# Side-chain choices in a minibinder for a Streptomyces DUF317 protein

The starting design is a 72-residue helical minibinder that rests its third and fourth helices against the target, a DUF317 domain-containing protein from Streptomyces. All structures and binding outcomes here are computed predictions, not measurements.

Target sequence: MSAVTESIEQTFISPGYLAGSGDPAWVTVPLRRASGWSTAGDPLVPRVILTSPDQLAQLRIAPDPDPAEPWWSLRHAHHGDQRAWEITFDAQTPVEIIAAVTDTFTAPAPPPTASVDPYGPLRAAGWHAPRHHDGLTSPKGMSSPNGLARVDRIVDESGRSAGWVVETSVHHLPAIWRAYVDGNTPSHVTSALFGALADTAPLVRHPHRVPSLAVTHGSTSTRQVSAESVAFALRDRTTALAQRNSAWPPSAPPAPPHAPTPRRTR

Starting design: SLEALIEFLREQLDSEEDVQRKLKRIYEIYSSEEADDLARERKFAGFSDEARFWIHVLYLVYRDAFEERYGR

Binder helix 3 lies against target H208, R209 and A231, while helix 4 covers a largely nonpolar patch that includes target P24, I61 and W71. Every replacement is made in the binder and judged against the parent sequence, meaning the best design so far.

## Design 1: F53W

Binder F53 nestles among target P24, I61, P63, W71 and W72. Does F53W gain or lose affinity?

Result: It loses a great deal of predicted affinity, and no reliable binding pose emerges. The larger ring probably overfills the pocket.

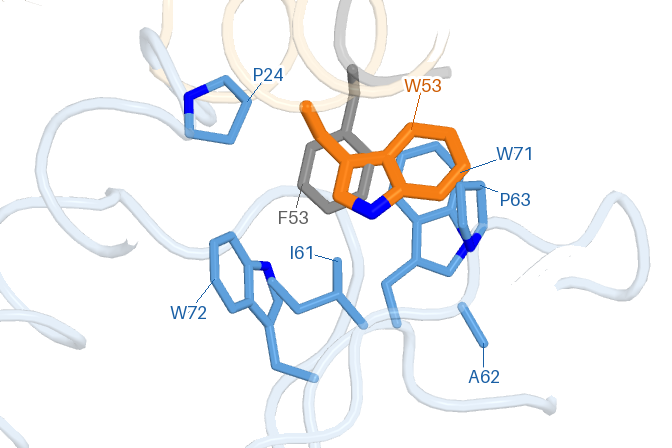
F53W overlaid on the parent pose near target P24, I61 and W71, with the old side chain gray, the new one orange and target residues blue. Dashes in these pictures mark polar contacts in a single prediction; the description keeps to bonds found in a majority of the models.

## Design 2: H56R/V61L

Binder H56 touches target P24 and A25 and hydrogen-bonds to T28; binder V61 touches target G41. Is binding lower or higher after H56R/V61L?

Result: Predicted binding is much lower, and the pose is uncertain. Either larger side chain could crowd the interface.

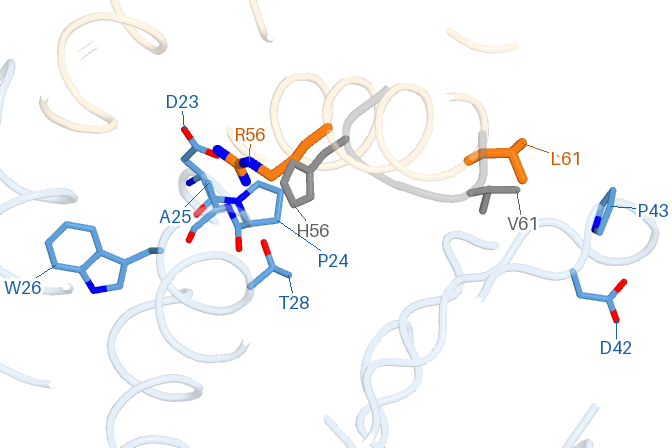
H56R/V61L overlaid on the parent pose near target P24, T28 and P43.

## Design 3: F47H/R63H

The backbone of binder F47 hydrogen-bonds to target R209, and binder R63 sits near the like-charged target R32. Is F47H/R63H a gain-of-binding variant?

Result: No, it is predicted to lose binding. With no dependable pose, neither replacement can be singled out.

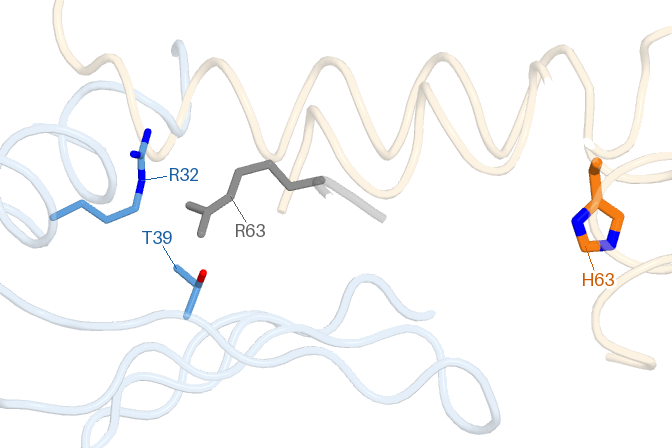
R63H overlaid on the parent pose beside target R32 and T39.

## Design 4: E50I/R63W

Binder E50 leans on target W71, while binder R63 neighbors target R32. If E50I/R63W is introduced, is binding predicted to drop?

Result: Yes, it is predicted to drop. The binder's placement is uncertain, so contacts offer no explanation.

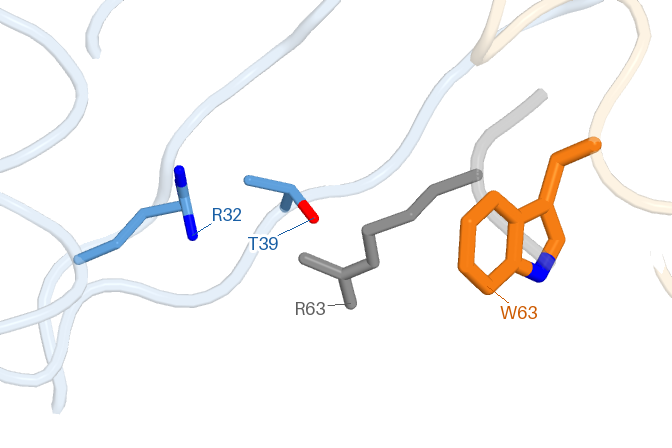
R63W overlaid on the parent pose beside target R32 and T39.

## Design 5: R63L

Binder R63 lies close to target R32. Does R63L reduce the binder's hold?

Result: No, the modelled hold becomes firmer, and R63L enters the parent sequence. Leucine only grazes target R32 and T39, so relief of charge repulsion is a likelier cause than added packing. Elsewhere, binder R42 gains a salt bridge to target E6, while binder D37 and V57 lose packing against target L234 and V48, respectively.

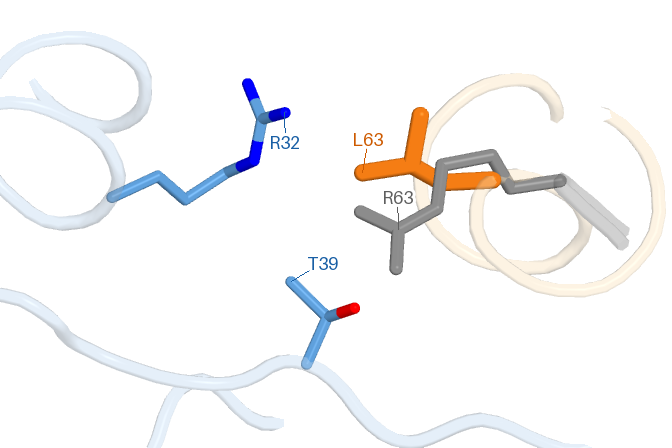
R63L beside target R32 and T39.

## Design 6: E3R/E41R

Binder E3 has no steady target contact. Binder E41 touches target H206, hydrogen-bonds to H208 and forms a salt bridge with R209. Does E3R/E41R leave binding better or worse?

Result: Far worse in the prediction, with no reliable pose. Turning the attraction to target R209 into repulsion is a plausible cause, though E3R may contribute.

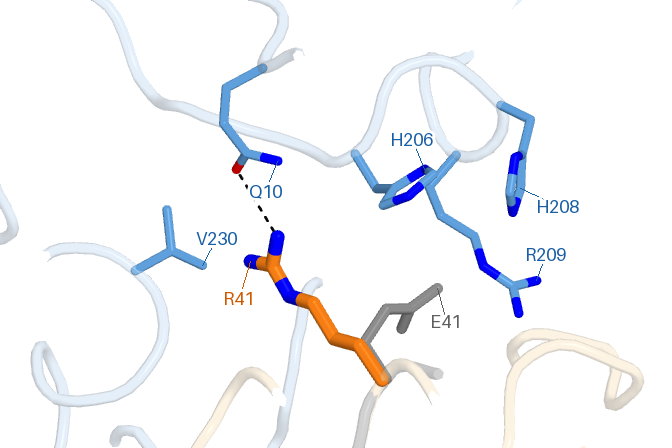
E41R near target H206, H208 and R209.

## Design 7: E3F

Binder E3, in helix 1, has no lasting partner on the target. Does E3F gain or lose affinity?

Result: Computed affinity falls sharply, and the pose becomes uncertain. The parent's contacts do not explain this loss.

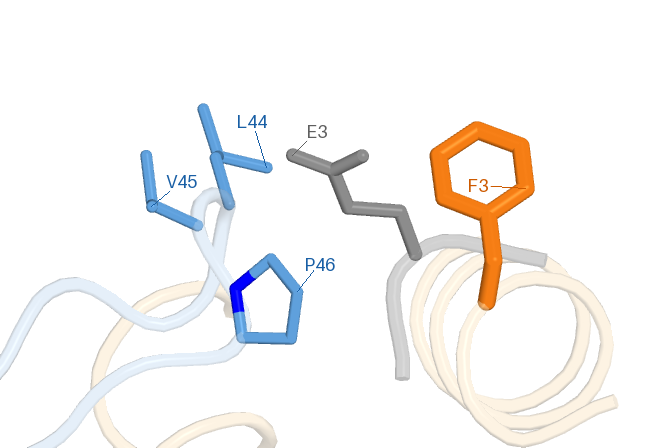
E3F overlaid on the parent pose near target L44, V45 and P46.

## Design 8: L38E

Binder L38, in helix 3, rests against target I8, A227 and A231. Is binding lower or higher after L38E?

Result: Predicted binding is lower. Of those partners, glutamate keeps only I8, and binder R42 loses its salt bridge to target E6. A charge probably suits this nonpolar patch poorly.

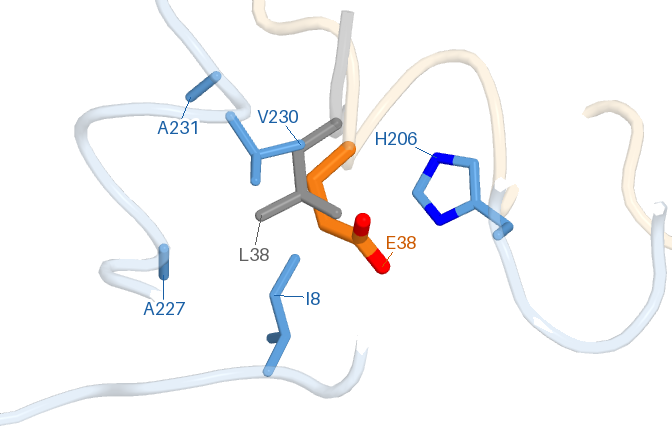
L38E near target I8, A227 and A231.

## Design 9: L63V

Binder L63, in helix 4, brushes target R32 and T39. Should L63V count as a gain-of-binding variant?

Result: No, a large loss is predicted, with no dependable pose. Such light contacts hardly explain it; valine, branched next to the backbone, may suit the helix less well.

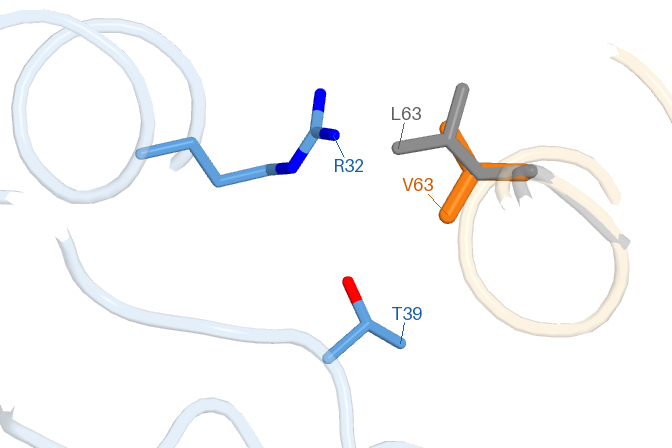
L63V beside target R32 and T39.

## Design 10: H56N/D64N

Binder H56 meets target P24 and A25 and hydrogen-bonds to T28, while binder D64 has no steady contact. With H56N/D64N, is binding predicted to drop?

Result: Yes, a steep drop is predicted, and the pose is unresolved. Asparagine may fail to reproduce the ring's packing and reach, but D64N could also matter.

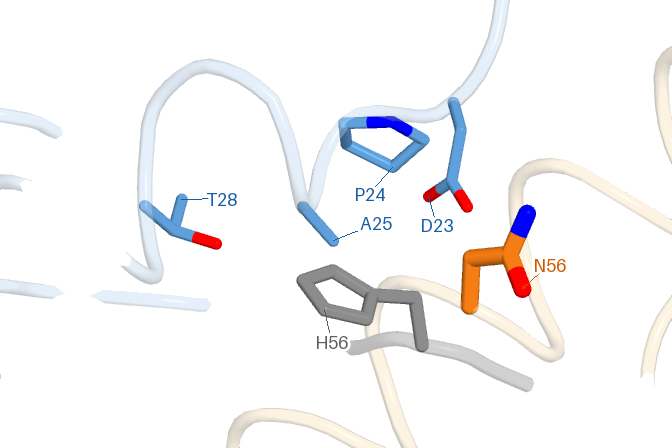
H56N near target P24, A25 and T28.

## Design 11: L63Q

Binder L63 makes only glancing contact with target R32 and T39. Does L63Q weaken the hold?

Result: No, the modelled hold is about the same, and the parent keeps leucine. Glutamine skims the same residues, and binder V57 regains contact with target V48. This position apparently accepts a polar, uncharged side chain that favors helices.

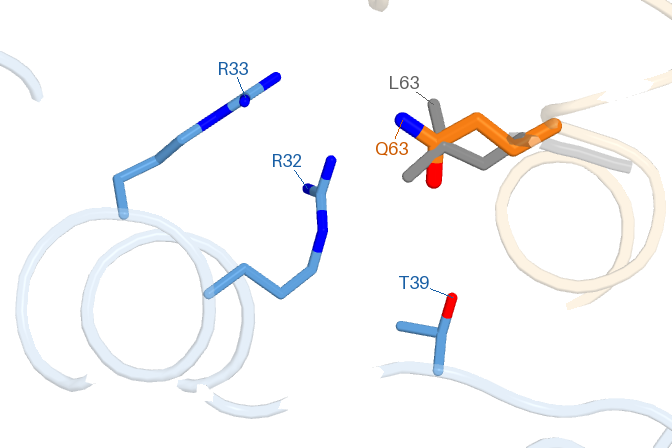
L63Q beside target R32, R33 and T39.

## Design 12: R52D

Binder R52 hydrogen-bonds to the backbone of target G22 and lies against D23 and the like-charged R209. Does R52D leave binding better or worse?

Result: Predicted binding is far worse, with no trustworthy pose. Aspartate is probably too short for that hydrogen bond and may repel target D23, outweighing any attraction to R209.

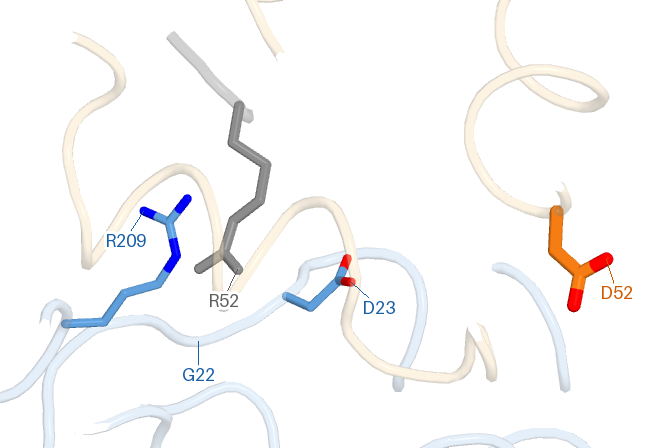
R52D overlaid on the parent pose near target G22, D23 and R209.

## Design 13: D37V/L63Q

Binder D37 hydrogen-bonds to the backbones of target A231 and L234; binder L63 grazes target R32 and T39. Does D37V/L63Q gain or lose affinity?

Result: Neither; predicted affinity is roughly conserved, and the parent stands. Valine keeps the backbone bond to target A231 and trades the L234 hydrogen bond for packing, while glutamine hydrogen-bonds to target R32.

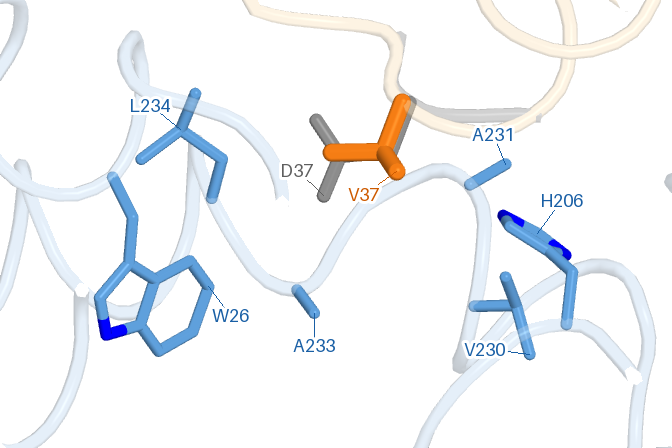
D37V near target W26, A231 and L234.

## Design 14: E3R/H56R

Binder E3 lacks a steady partner, whereas binder H56 touches target P24 and A25 and hydrogen-bonds to T28. Is binding lower or higher after E3R/H56R?

Result: Computed binding is much lower, and the placement is unreliable. Every replacement of H56 accompanies a large loss, suggesting that histidine fits closely, although none is tested alone.

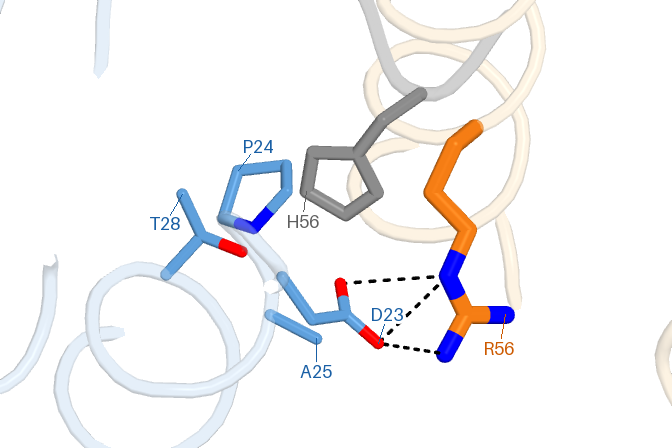
H56R near target P24, A25 and T28.

## Design 15: D37L/W54K

Binder D37 bonds to the target backbone at A231 and L234, and binder W54 covers target P46 and P63. Is D37L/W54K a gain-of-binding variant?

Result: Yes, it gains predicted binding, and both replacements join the parent sequence. Leucine keeps the backbone bond to target A231 and packs against D23, W26 and L234; lysine retains only target P63. Leucine's longer nonpolar reach compared with valine may help, but its effect cannot be separated from that of W54K.

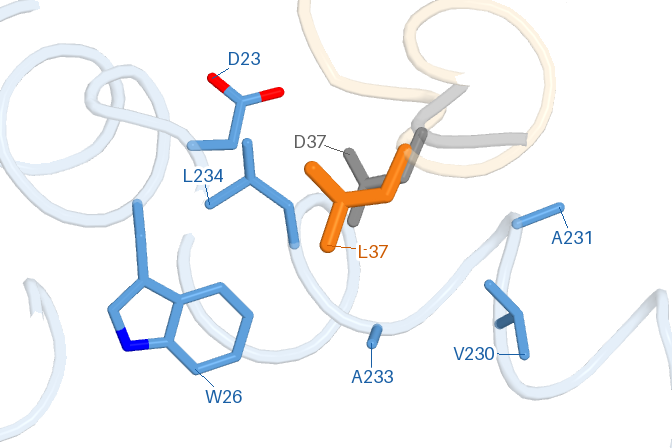
D37L near target D23, W26, A231 and L234.

## Design 16: F53M

Binder F53 occupies the pocket lined by target P24, I61, P63, W71 and W72. If F53M is introduced, is binding predicted to drop?

Result: No, it is predicted to stay about level, and the parent keeps phenylalanine. Methionine touches the same residues, probably because it can flex to fit where tryptophan cannot. Binder R40 also picks up contact with target A25.

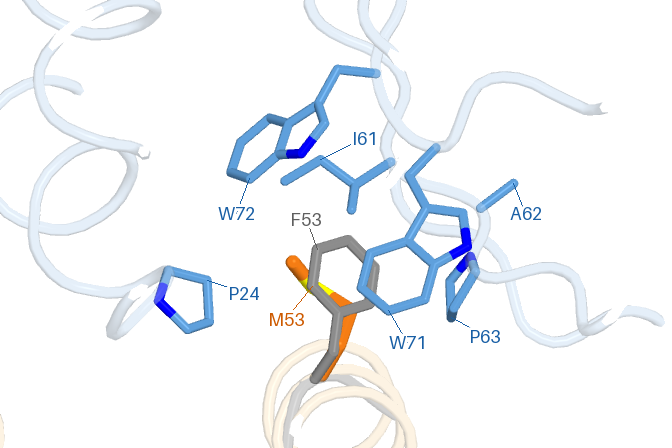
F53M among target P24, I61, P63, W71 and W72.

## Design 17: R25E/F53M

Binder R25, in helix 2, has no steady target contact; binder F53 sits among target P24, I61, P63, W71 and W72. Does R25E/F53M reduce the hold?

Result: No, the modelled hold becomes much firmer, and both replacements are kept. Methionine preserves the pocket contacts, and binder E25 has no steady partner. Binder E34 leaves target V29, R32 and R33 to touch F232 and form a salt bridge with R235, while binder S32 gains a backbone hydrogen bond to target R33. Since F53M alone is neutral, R25E appears to drive the gain, alone or with methionine, perhaps by repositioning this loop.

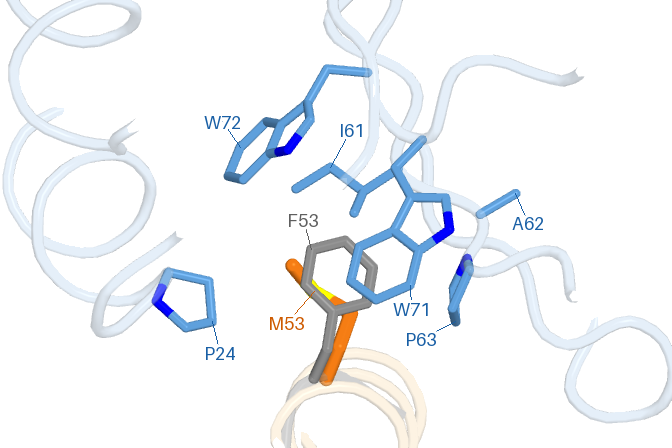
F53M near target P24, I61, P63, W71 and W72.

## The best design

Design 17 ranks highest. It carries R25E/D37L/F53M/W54K/R63L and is predicted to bind far better than the starting design.

Final sequence: SLEALIEFLREQLDSEEDVQRKLKEIYEIYSSEEADLLARERKFAGFSDEARMKIHVLYLVYLDAFEERYGR

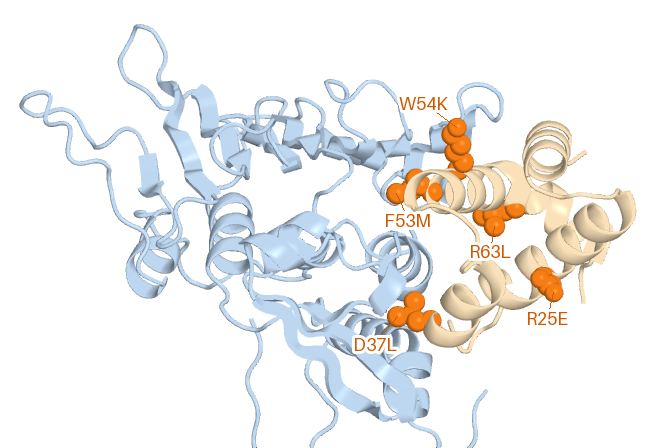
The final complex, with the target pale blue, the binder pale orange and side chains that differ from the start as orange spheres.

## What this target wants from a binder

On binder helix 3, the predictions favor nonpolar L38 against target I8 and A231, and acidic E41 beside target H208 and R209. Leucine at binder position 37 reaches target W26 and L234 and is favored together with W54K.

On helix 4, they favor the long, positive R52 near target D23, phenylalanine or methionine at 53 in the nonpolar pocket, and H56 bonded to target T28. Binder position 63, beside target R32, does best with leucine or glutamine. Away from the interface, binder E25 is favored in combination with M53. The case for binder E41 and H56 rests on paired replacements and is less certain.

The predictions argue against tryptophan at binder position 53, glutamate at 38, aspartate at 52, arginine or valine at 63, and phenylalanine at 3.